Side-chain variants of a minibinder against a bacterial MarR family regulator

The target was a bacterial transcriptional regulator of the MarR family. The site was a mostly helical stretch toward its C-terminal end, containing both nonpolar and charged residues.

Target sequence: MTRHDKTATECATKTPAPDASSEPSSADLLRLDNFLCFSVYATGHAFNRVYKPLLDELGLTYPQFLVMAALWEGDDRTIGSLGGALGLESSTLTPLVKRLETAGLLVRRRDTRDERVVRVSLTEKGHALRDAAGGIPACVFEATGMGLAELVALKAGLERLRKGLTAYAQDHGEPGDGR

Starting minibinder, 94 residues: SEGERITRRYIRQLRELAANLRKYAPGLTEDEVRFIKKLIRAAVARDYDRMRELLKEGAELVKGGTEAFRFIMSIISLMVLKMIRLHEEALRRQ

Predicted complex (target, then binder):
């Protein structure tokens, strides 16, 4: 018996214990290709590899592209709002926004009603970059090699997974970083 | 032609989605299902004027739409715009 069995008891209380005649080894249970979480993690890296050459032509990293995409959906947003939309901490987001400002794609300014709040808006160059980015979603769709109905089902499944994990973490987690 | 092959592939995928829409996206409203199927029917018929009209209407509908509707419409819009562009390119070559 391994220490892992004891550590996983809360999550495994709903998992039947294996019988003695079919008990898998620790090595069998810990294979990476059996981990759903690793599959999601590895898929994220695969997306980044597809995005990289496309985004290099725009001068953007993937996180910078996400910031730009959020602003193309709705310009003039607070740092807090962007962080919420992207699931990023302010400590991660602020350097991304500063680099985009240095590249001339957006500007930061203090909110007119509350000077402690930083707002972010696109420059004319930042708005124009949307046109140059317009082909990326089609390229990424084609790169998946999946049929449209299959992708729709996968997207719905990933949203269900994300919501379940988020709800569990909120119910069983420590108070967060002040969210 | 390569353009025609792409168009035929997109039509097959759109047909498959329409046939399985409620199974794979049960969160759609009845109005959203109806609109998606209307747009797909126009694309299958290669009714390019109707496709352009429905893309404009869809852009307004997504503003108040469900998350599933917004995602599906984003992909269909890319496919339909590509089909329109390929058609226009083919016309220019004649």
């Amino acid at each position: 018996m391994t220490r892992h069995d004891k550590t996983a008891t809360e999550c495994a209380t709903k998992t039947p214990a294996p019988d003695a005649s079919s008990e898998p080894s620790s090595a069998d249970l810990l294979r990476l290709d059996n981990f759903l979480c690793f599959s999601v993690y590895a898929t994220g890296h695969a997306f980044n590899r597809v995005y990289k050459p496309l985004l290099d032509e725009l001068g953007l990293t993937y996180p910078q592209f996400l910031v730009m995409a959020a602003l193309w959906e709705g310009d003039d947003r607070t740092i807090g709002s962007l962080g919420g939309a992207l699931g990023l901490e302010s400590s991660t987001l602020t350097p991304l926004v500063k680099r985009l400002e240095t590249a001339g794609l957006l500007v930061r300014r203090r909110d007119t009603r509350d000077e402690r709040v930083v707002r972010v808006s696109l420059t004319e160059k930042g708005h124009a970059l949307r046109d140059a980015a317009g082909g990326i979603p089609a390229c990424v769709f084609e790169a998946t090699g999946m049929g449209l109905a299959e992708l729709v089902a996968l997207k719905a499944g990933l949203e269900r997974l994300r919501k379940g994990l988020t709800a569990y973490a909120q119910d069983h987690g420590e108070p967060g970083d002040g969210r | 032609s390569e353009g025609e092959r792409i168009t035929r592939r997109y039509i097959r995928q759109l047909r498959e989605l329409a046939a399985n829409l409620r199974k794979y996206a049960p969160g759609l409203t009845e109005d959203e299902v109806r609109f998606i199927k209307k747009l797909i029917r126009a694309a299958v018929a290669r009714d390019y004027d109707r496709m352009r009209e429905l893309l404009k209407e869809g852009a307004e509908l997504v503003k108040g739409g469900t998350e599933a509707f917004r995602f599906i419409m984003s992909i269909i819009s890319l496919m339909v715009l590509k089909m329109i562009r390929l058609h226009e390119e083919a016309l220019r070559r004649q």

Nothing was measured in the laboratory: all structures and outcomes were computed. Each design was made from and compared with the reference, meaning the best design up to that point, initially the starting sequence. All changes were in the binder.

In the starting model, binder helix 1 placed Arg9 and Tyr10 against target Glu142, and Glu16, Leu17 and Tyr24 along target Leu148, Ala149, Val152 and Ala153. From binder helix 4, Phe71, Ile72, Ile75, Leu78 and Met79 together covered target Pro137, Phe141, Leu148, Val152 and Lys155.

(1) Combining p.Arg9His with p.Ala25Tyr gave a large predicted loss. Binder Arg9 had formed a salt bridge with target Glu142, while Ala25, in a binder loop, had grazed target Val152. The variant could not be placed reliably on the target. A lost charge pair or crowding at the loop could have been responsible.

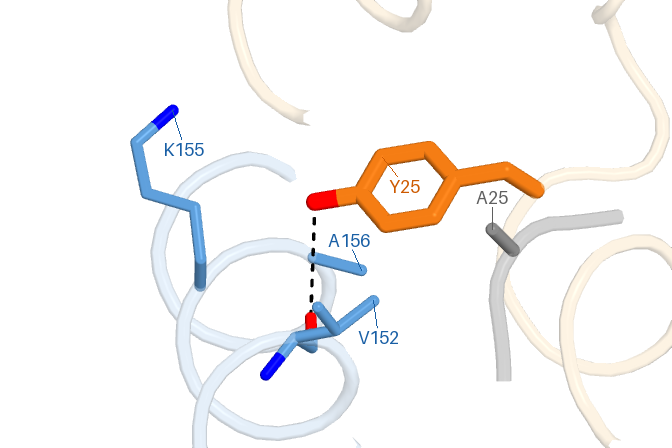
Binder change p.Ala25Tyr beside target Val152, Lys155 and Ala156, with the old side chain gray, the new one orange and target residues blue. These views use one predicted model apiece and draw its polar contacts as dashes; some don't hold up in repeat predictions, and the text doesn't count them.

(2) With p.Tyr24Phe and p.Phe71Glu, predicted binding was greatly reduced. Binder Tyr24 had rested on target Ala149 and Ala153, and Phe71 on target Val152 and Lys155; the new contacts were uncertain. Putting a carboxylate against valine seemed more disruptive than removing a hydroxyl, but the two changes were not separated.

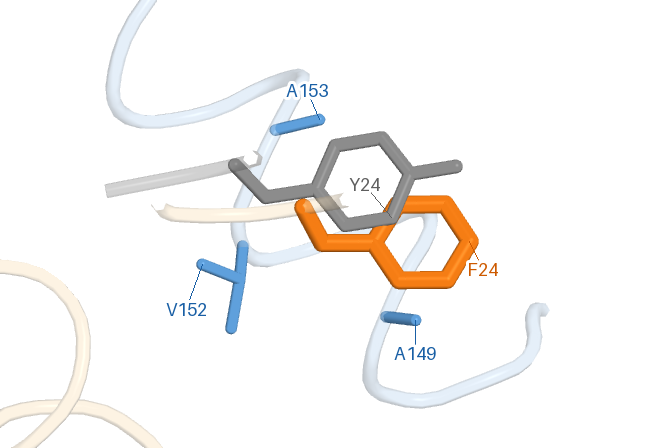
Binder change p.Tyr24Phe with target Ala149, Val152 and Ala153.

(3) Alone, p.Phe71Leu was predicted to weaken binding severely, and no dependable complex emerged. Leucine preserved nonpolar character, so the contact with target Val152 and Lys155 probably depended on the reach or flat face of the phenyl ring.

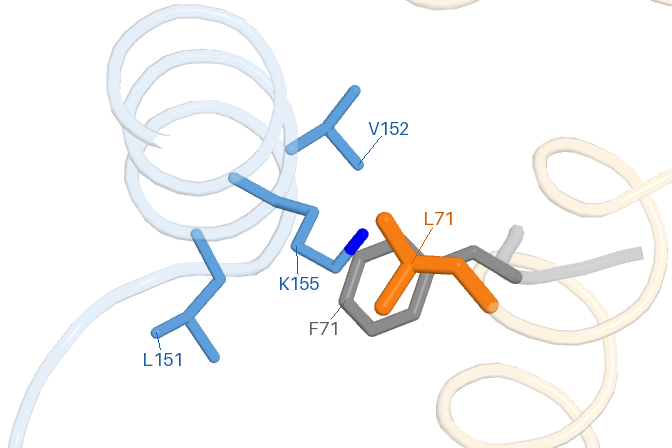
Binder change p.Phe71Leu with target Leu151, Val152 and Lys155.

(4) The change p.Ile72Thr left predicted binding about the same. Threonine, beta-branched like isoleucine, still lay against target Val152. Binder Gln13 gained a hydrogen bond to the backbone of target Leu148, while binder Leu17 lost contact with Val152, shifts that may have offset each other. The change was not kept.

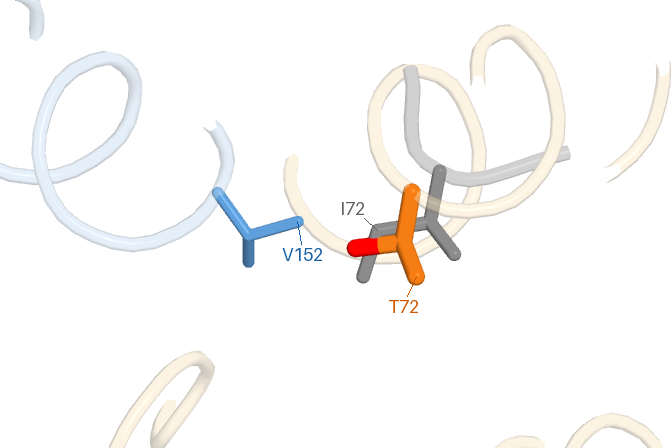
Binder change p.Ile72Thr with target Val152.

(5) A large predicted loss followed p.Tyr24Trp with p.Met79Gln. Binder Tyr24 had covered target Ala149 and Ala153, and Met79 had lain against target Phe141 and Leu148. The variant's placement was uncertain. Either a bulkier ring over the alanines or a polar amide on the hydrophobic patch might have fitted poorly.

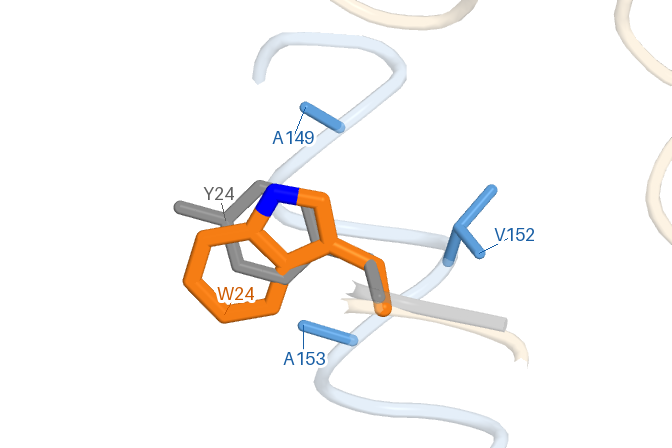
Binder change p.Tyr24Trp with target Ala149, Val152 and Ala153.

(6) With p.Gln13His, predicted binding was reduced. Binder Gln13 had only brushed target Phe141, Met146, Gly147 and Leu148, and no reliable contacts could be assigned to histidine. A rigid ring may have suited this spot less well than a flexible polar chain.

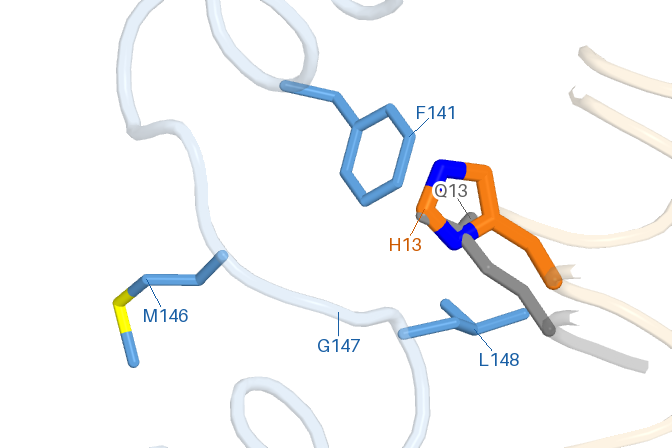
Binder change p.Gln13His with target Phe141, Met146, Gly147 and Leu148.

(7) The change p.Ala25Thr produced a predicted loss and left the binding arrangement unresolved. Alanine had made only glancing contact with target Val152, so the result suggested limited room for a branched side chain, or an effect on the binder loop itself.

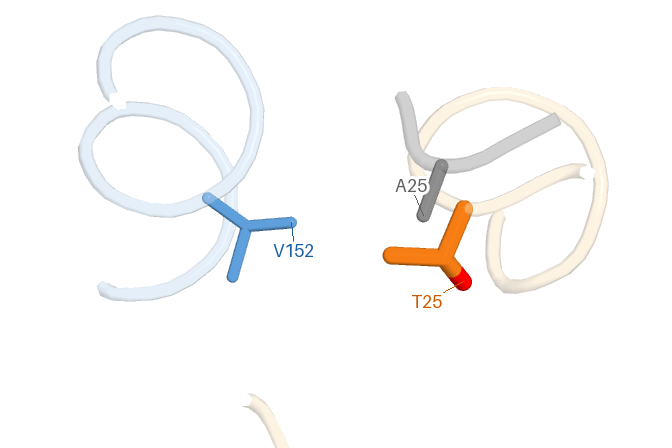
Binder change p.Ala25Thr with target Val152.

(8) Together, p.Gln13Arg and p.Ala25Glu were predicted to weaken binding greatly. Both put larger, charged residues where contact had been light, near target Leu148 and Val152 respectively, and no convincing complex was obtained. Size or charge at either position could have contributed.

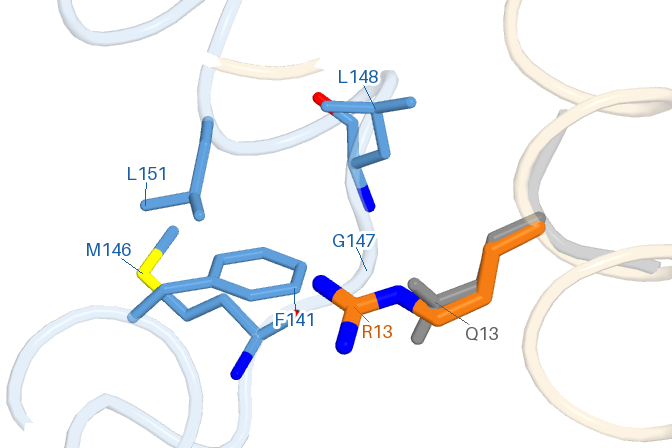
Binder change p.Gln13Arg, overlaid on the reference pose, with target Phe141, Met146, Gly147, Leu148 and Leu151.

(9) After p.Tyr10Met and p.Glu67Ala, predicted binding was essentially unchanged. Binder Tyr10 had hydrogen-bonded to target Glu142, and Glu67 had sat near the similarly charged target Glu159. Neither replacement made a lasting contact, and the salt bridge from binder Arg9 also disappeared. These polar contacts may have mattered little, or relief of repulsion may have balanced their loss. Neither change was retained.

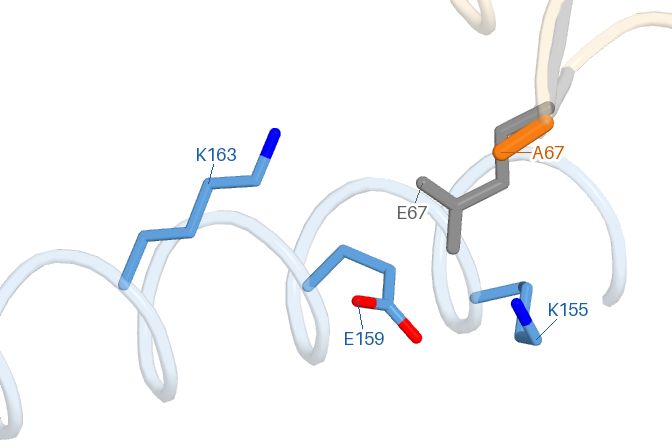
Binder change p.Glu67Ala with target Lys155, Glu159 and Lys163.

(10) The change p.Ile75Arg made no appreciable difference to predicted binding. Isoleucine had contacted target Phe141 and Leu148; arginine kept only Leu148, and binder Arg9 again lost its salt bridge. The flexible aliphatic part of arginine plausibly stood in for isoleucine. The starting sequence remained the reference.

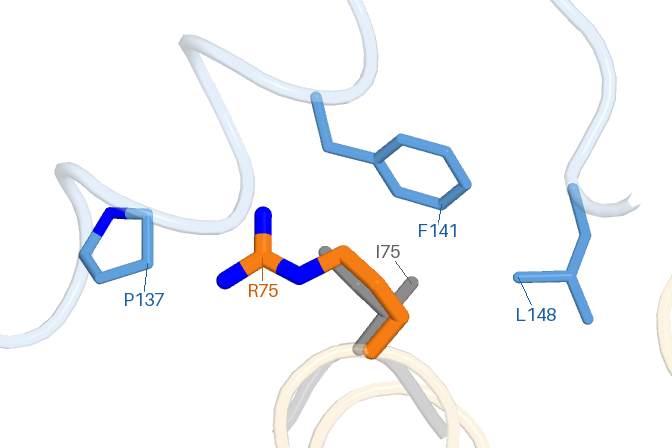
Binder change p.Ile75Arg with target Pro137, Phe141 and Leu148.

(11) With p.Ile75Leu, predicted binding was improved. The side chain kept target Leu148 and exchanged Phe141 for Leu151. Elsewhere in the binder, Gln13 hydrogen-bonded to the backbone of target Leu148, Leu14 met the same residue, and Glu67 formed a salt bridge with target Lys155, although Phe71 lost target Val152. Moving the side-chain branch outward may have let both helices settle more snugly. This design became the reference.

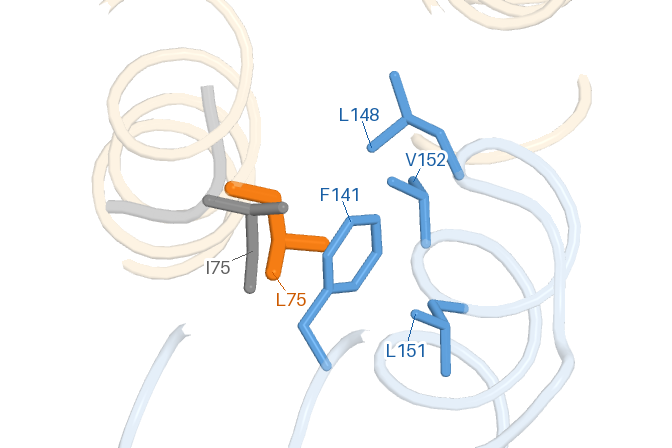
Binder change p.Ile75Leu with target Phe141, Leu148, Leu151 and Val152.

(12) Pairing p.Tyr24Arg with p.Leu75Phe led to a large predicted loss. Binder Tyr24 had contacted target Ala149 and Ala153, and Leu75 target Leu148 and Leu151, but the variant had no trustworthy placement. A charge over the alanines and a rigid ring against the leucines were both plausible causes.

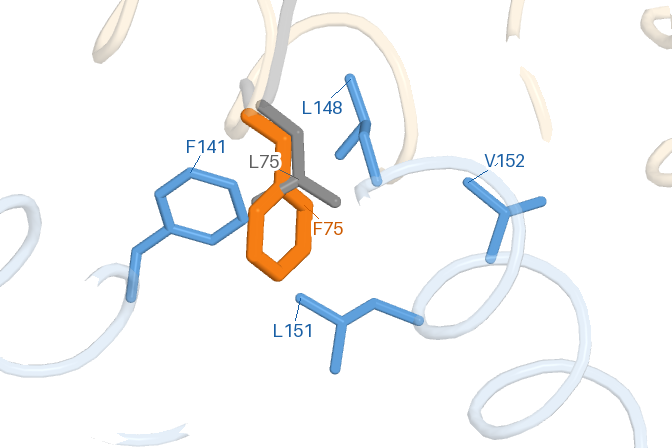
Binder change p.Leu75Phe with target Phe141, Leu148, Leu151 and Val152.

(13) The changes p.Leu14Met and p.Ile72Thr were predicted to strengthen binding. Met14 touched target Leu148 more lightly than leucine had, and Thr72 retained target Val152. Binder Leu17, Phe71 and Ile76 gained contacts with target Ala149, Val152 and Leu148, respectively, suggesting an adjustment of the surrounding packing. Although p.Ile72Thr had been neutral in design 4, the background differed, so neither change could take sole credit. Both were carried forward.

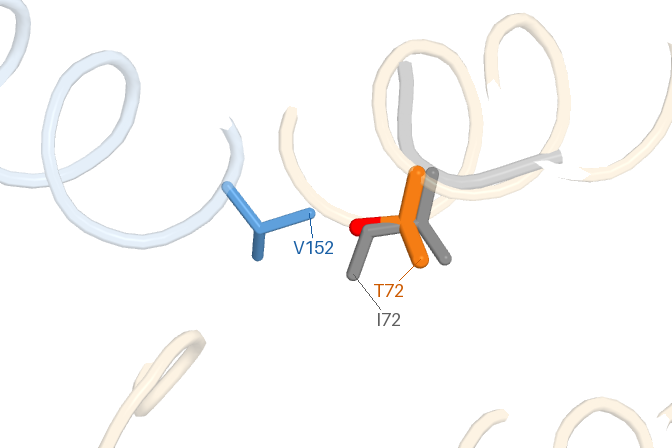
Binder change p.Ile72Thr beside target Val152.

(14) With p.Thr72Ile and p.Leu75Trp, predicted binding was sharply reduced. Ile72 kept the contact with target Val152. Trp75 retained target Leu148 and reached Pro137 and Phe141 but gave up Leu151, while binder Ile76 lost target Leu148. Since earlier references had accommodated Ile72, the bulky indole was the likelier cause, though it was not tested alone.

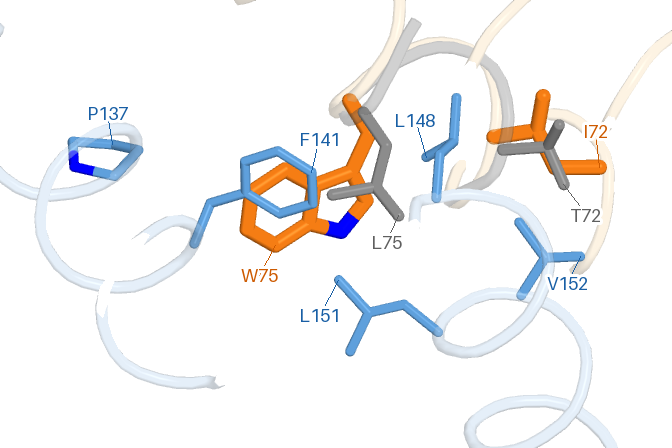
Binder changes p.Leu75Trp and p.Thr72Ile with target Pro137, Phe141, Leu148, Leu151 and Val152.

(15) Introducing p.Gln13Glu and p.Leu17Phe gave a predicted gain. Glu13 preserved the hydrogen bond to the backbone of target Leu148, and Phe17, like leucine, covered target Leu148, Ala149 and Val152. Binder Leu75 and Leu78 gained target Phe141, while binder Glu16 lost target Ala149. The carboxylate may have been a better acceptor for the backbone amide, or the ring may have filled the surface more completely. Both changes entered the reference.

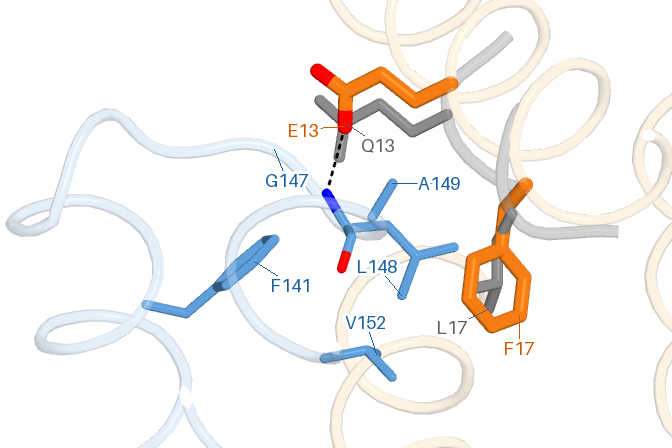
Binder changes p.Leu17Phe and p.Gln13Glu with target Phe141, Gly147, Leu148, Ala149 and Val152.

(16) The combination of p.Phe71Leu and p.Met79Lys was predicted to weaken binding greatly. Binder Phe71 had lain on target Val152 and Lys155, and Met79 on target Phe141 and Leu148; the new contacts could not be established. Because p.Phe71Leu alone had been very costly in design 3, any added penalty from lysine remained unknown.

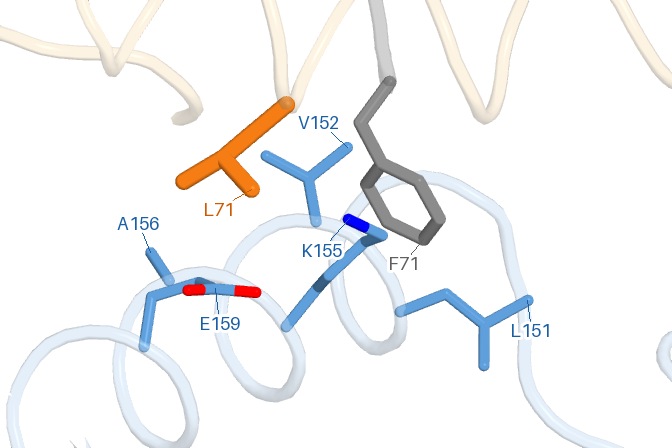
Binder change p.Phe71Leu with target Leu151, Val152, Lys155, Ala156 and Glu159.

(17) The changes p.Tyr24Glu and p.Leu78Gly brought a large predicted loss. Glu24 still met target Ala149, but where Leu78 had covered target Pro137, Ala138 and Phe141, glycine merely skimmed the first two. Binder Thr72, Leu75 and Ile76 lost target Val152, Phe141 and Leu148, respectively, and renewed contacts from binder Arg9 and Tyr10 to target Glu142 did not compensate. Glycine may have cost both packing and helix stability, although Glu24 could also have contributed.

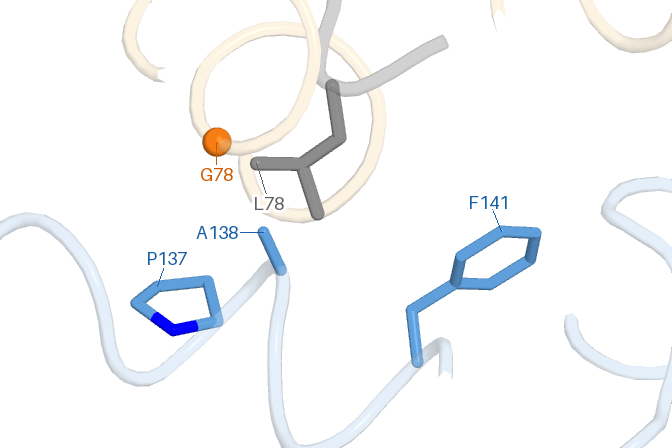
Binder change p.Leu78Gly with target Pro137, Ala138 and Phe141.

Design 15 was the best overall, with a confidently modelled interface and predicted binding far better than that of the start. It carried p.Gln13Glu, p.Leu14Met, p.Leu17Phe, p.Ile72Thr and p.Ile75Leu.

Final sequence: SEGERITRRYIREMREFAANLRKYAPGLTEDEVRFIKKLIRAAVARDYDRMRELLKEGAELVKGGTEAFRFTMSLISLMVLKMIRLHEEALRRQ

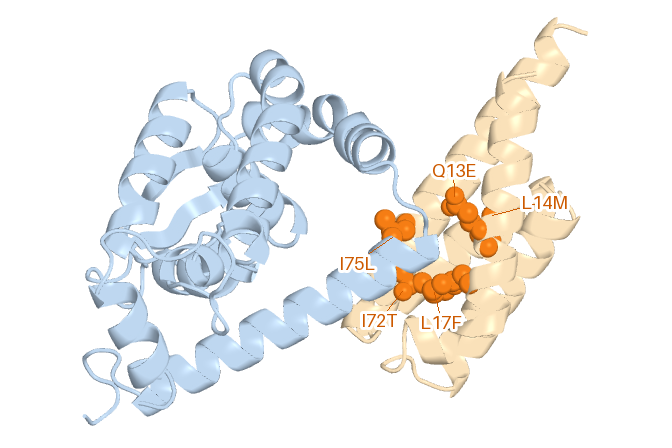
The whole final complex, with the target pale blue, the binder pale orange and side chains that differ from the start as orange spheres.

Overall, the predictions favored well-fitted nonpolar coverage of target Phe141, Leu148, Leu151 and Val152. On binder helix 4, the clearest preferences were for phenylalanine over leucine at 71 and for leucine over isoleucine or arginine at 75. Ile76, Leu78 and Met79 extended this hydrophobic face, and position 72 accepted threonine or isoleucine. On helix 1, the favored design combined Met14 with a flexible hydrogen-bond acceptor at 13, directed at the backbone of target Leu148, and aromatic residues at 17 and 24 over target Ala149. Polar contacts with target Glu142 appeared dispensable.

The predictions argued directly against binder Leu71, His13 and Thr25, with alanine the best residue tried in that loop position. Less certainly, because the evidence came from paired changes, they disfavored aromatic bulk at 75, arginine at 13, glycine at 78, polar or charged residues at 79 and replacement of Tyr24.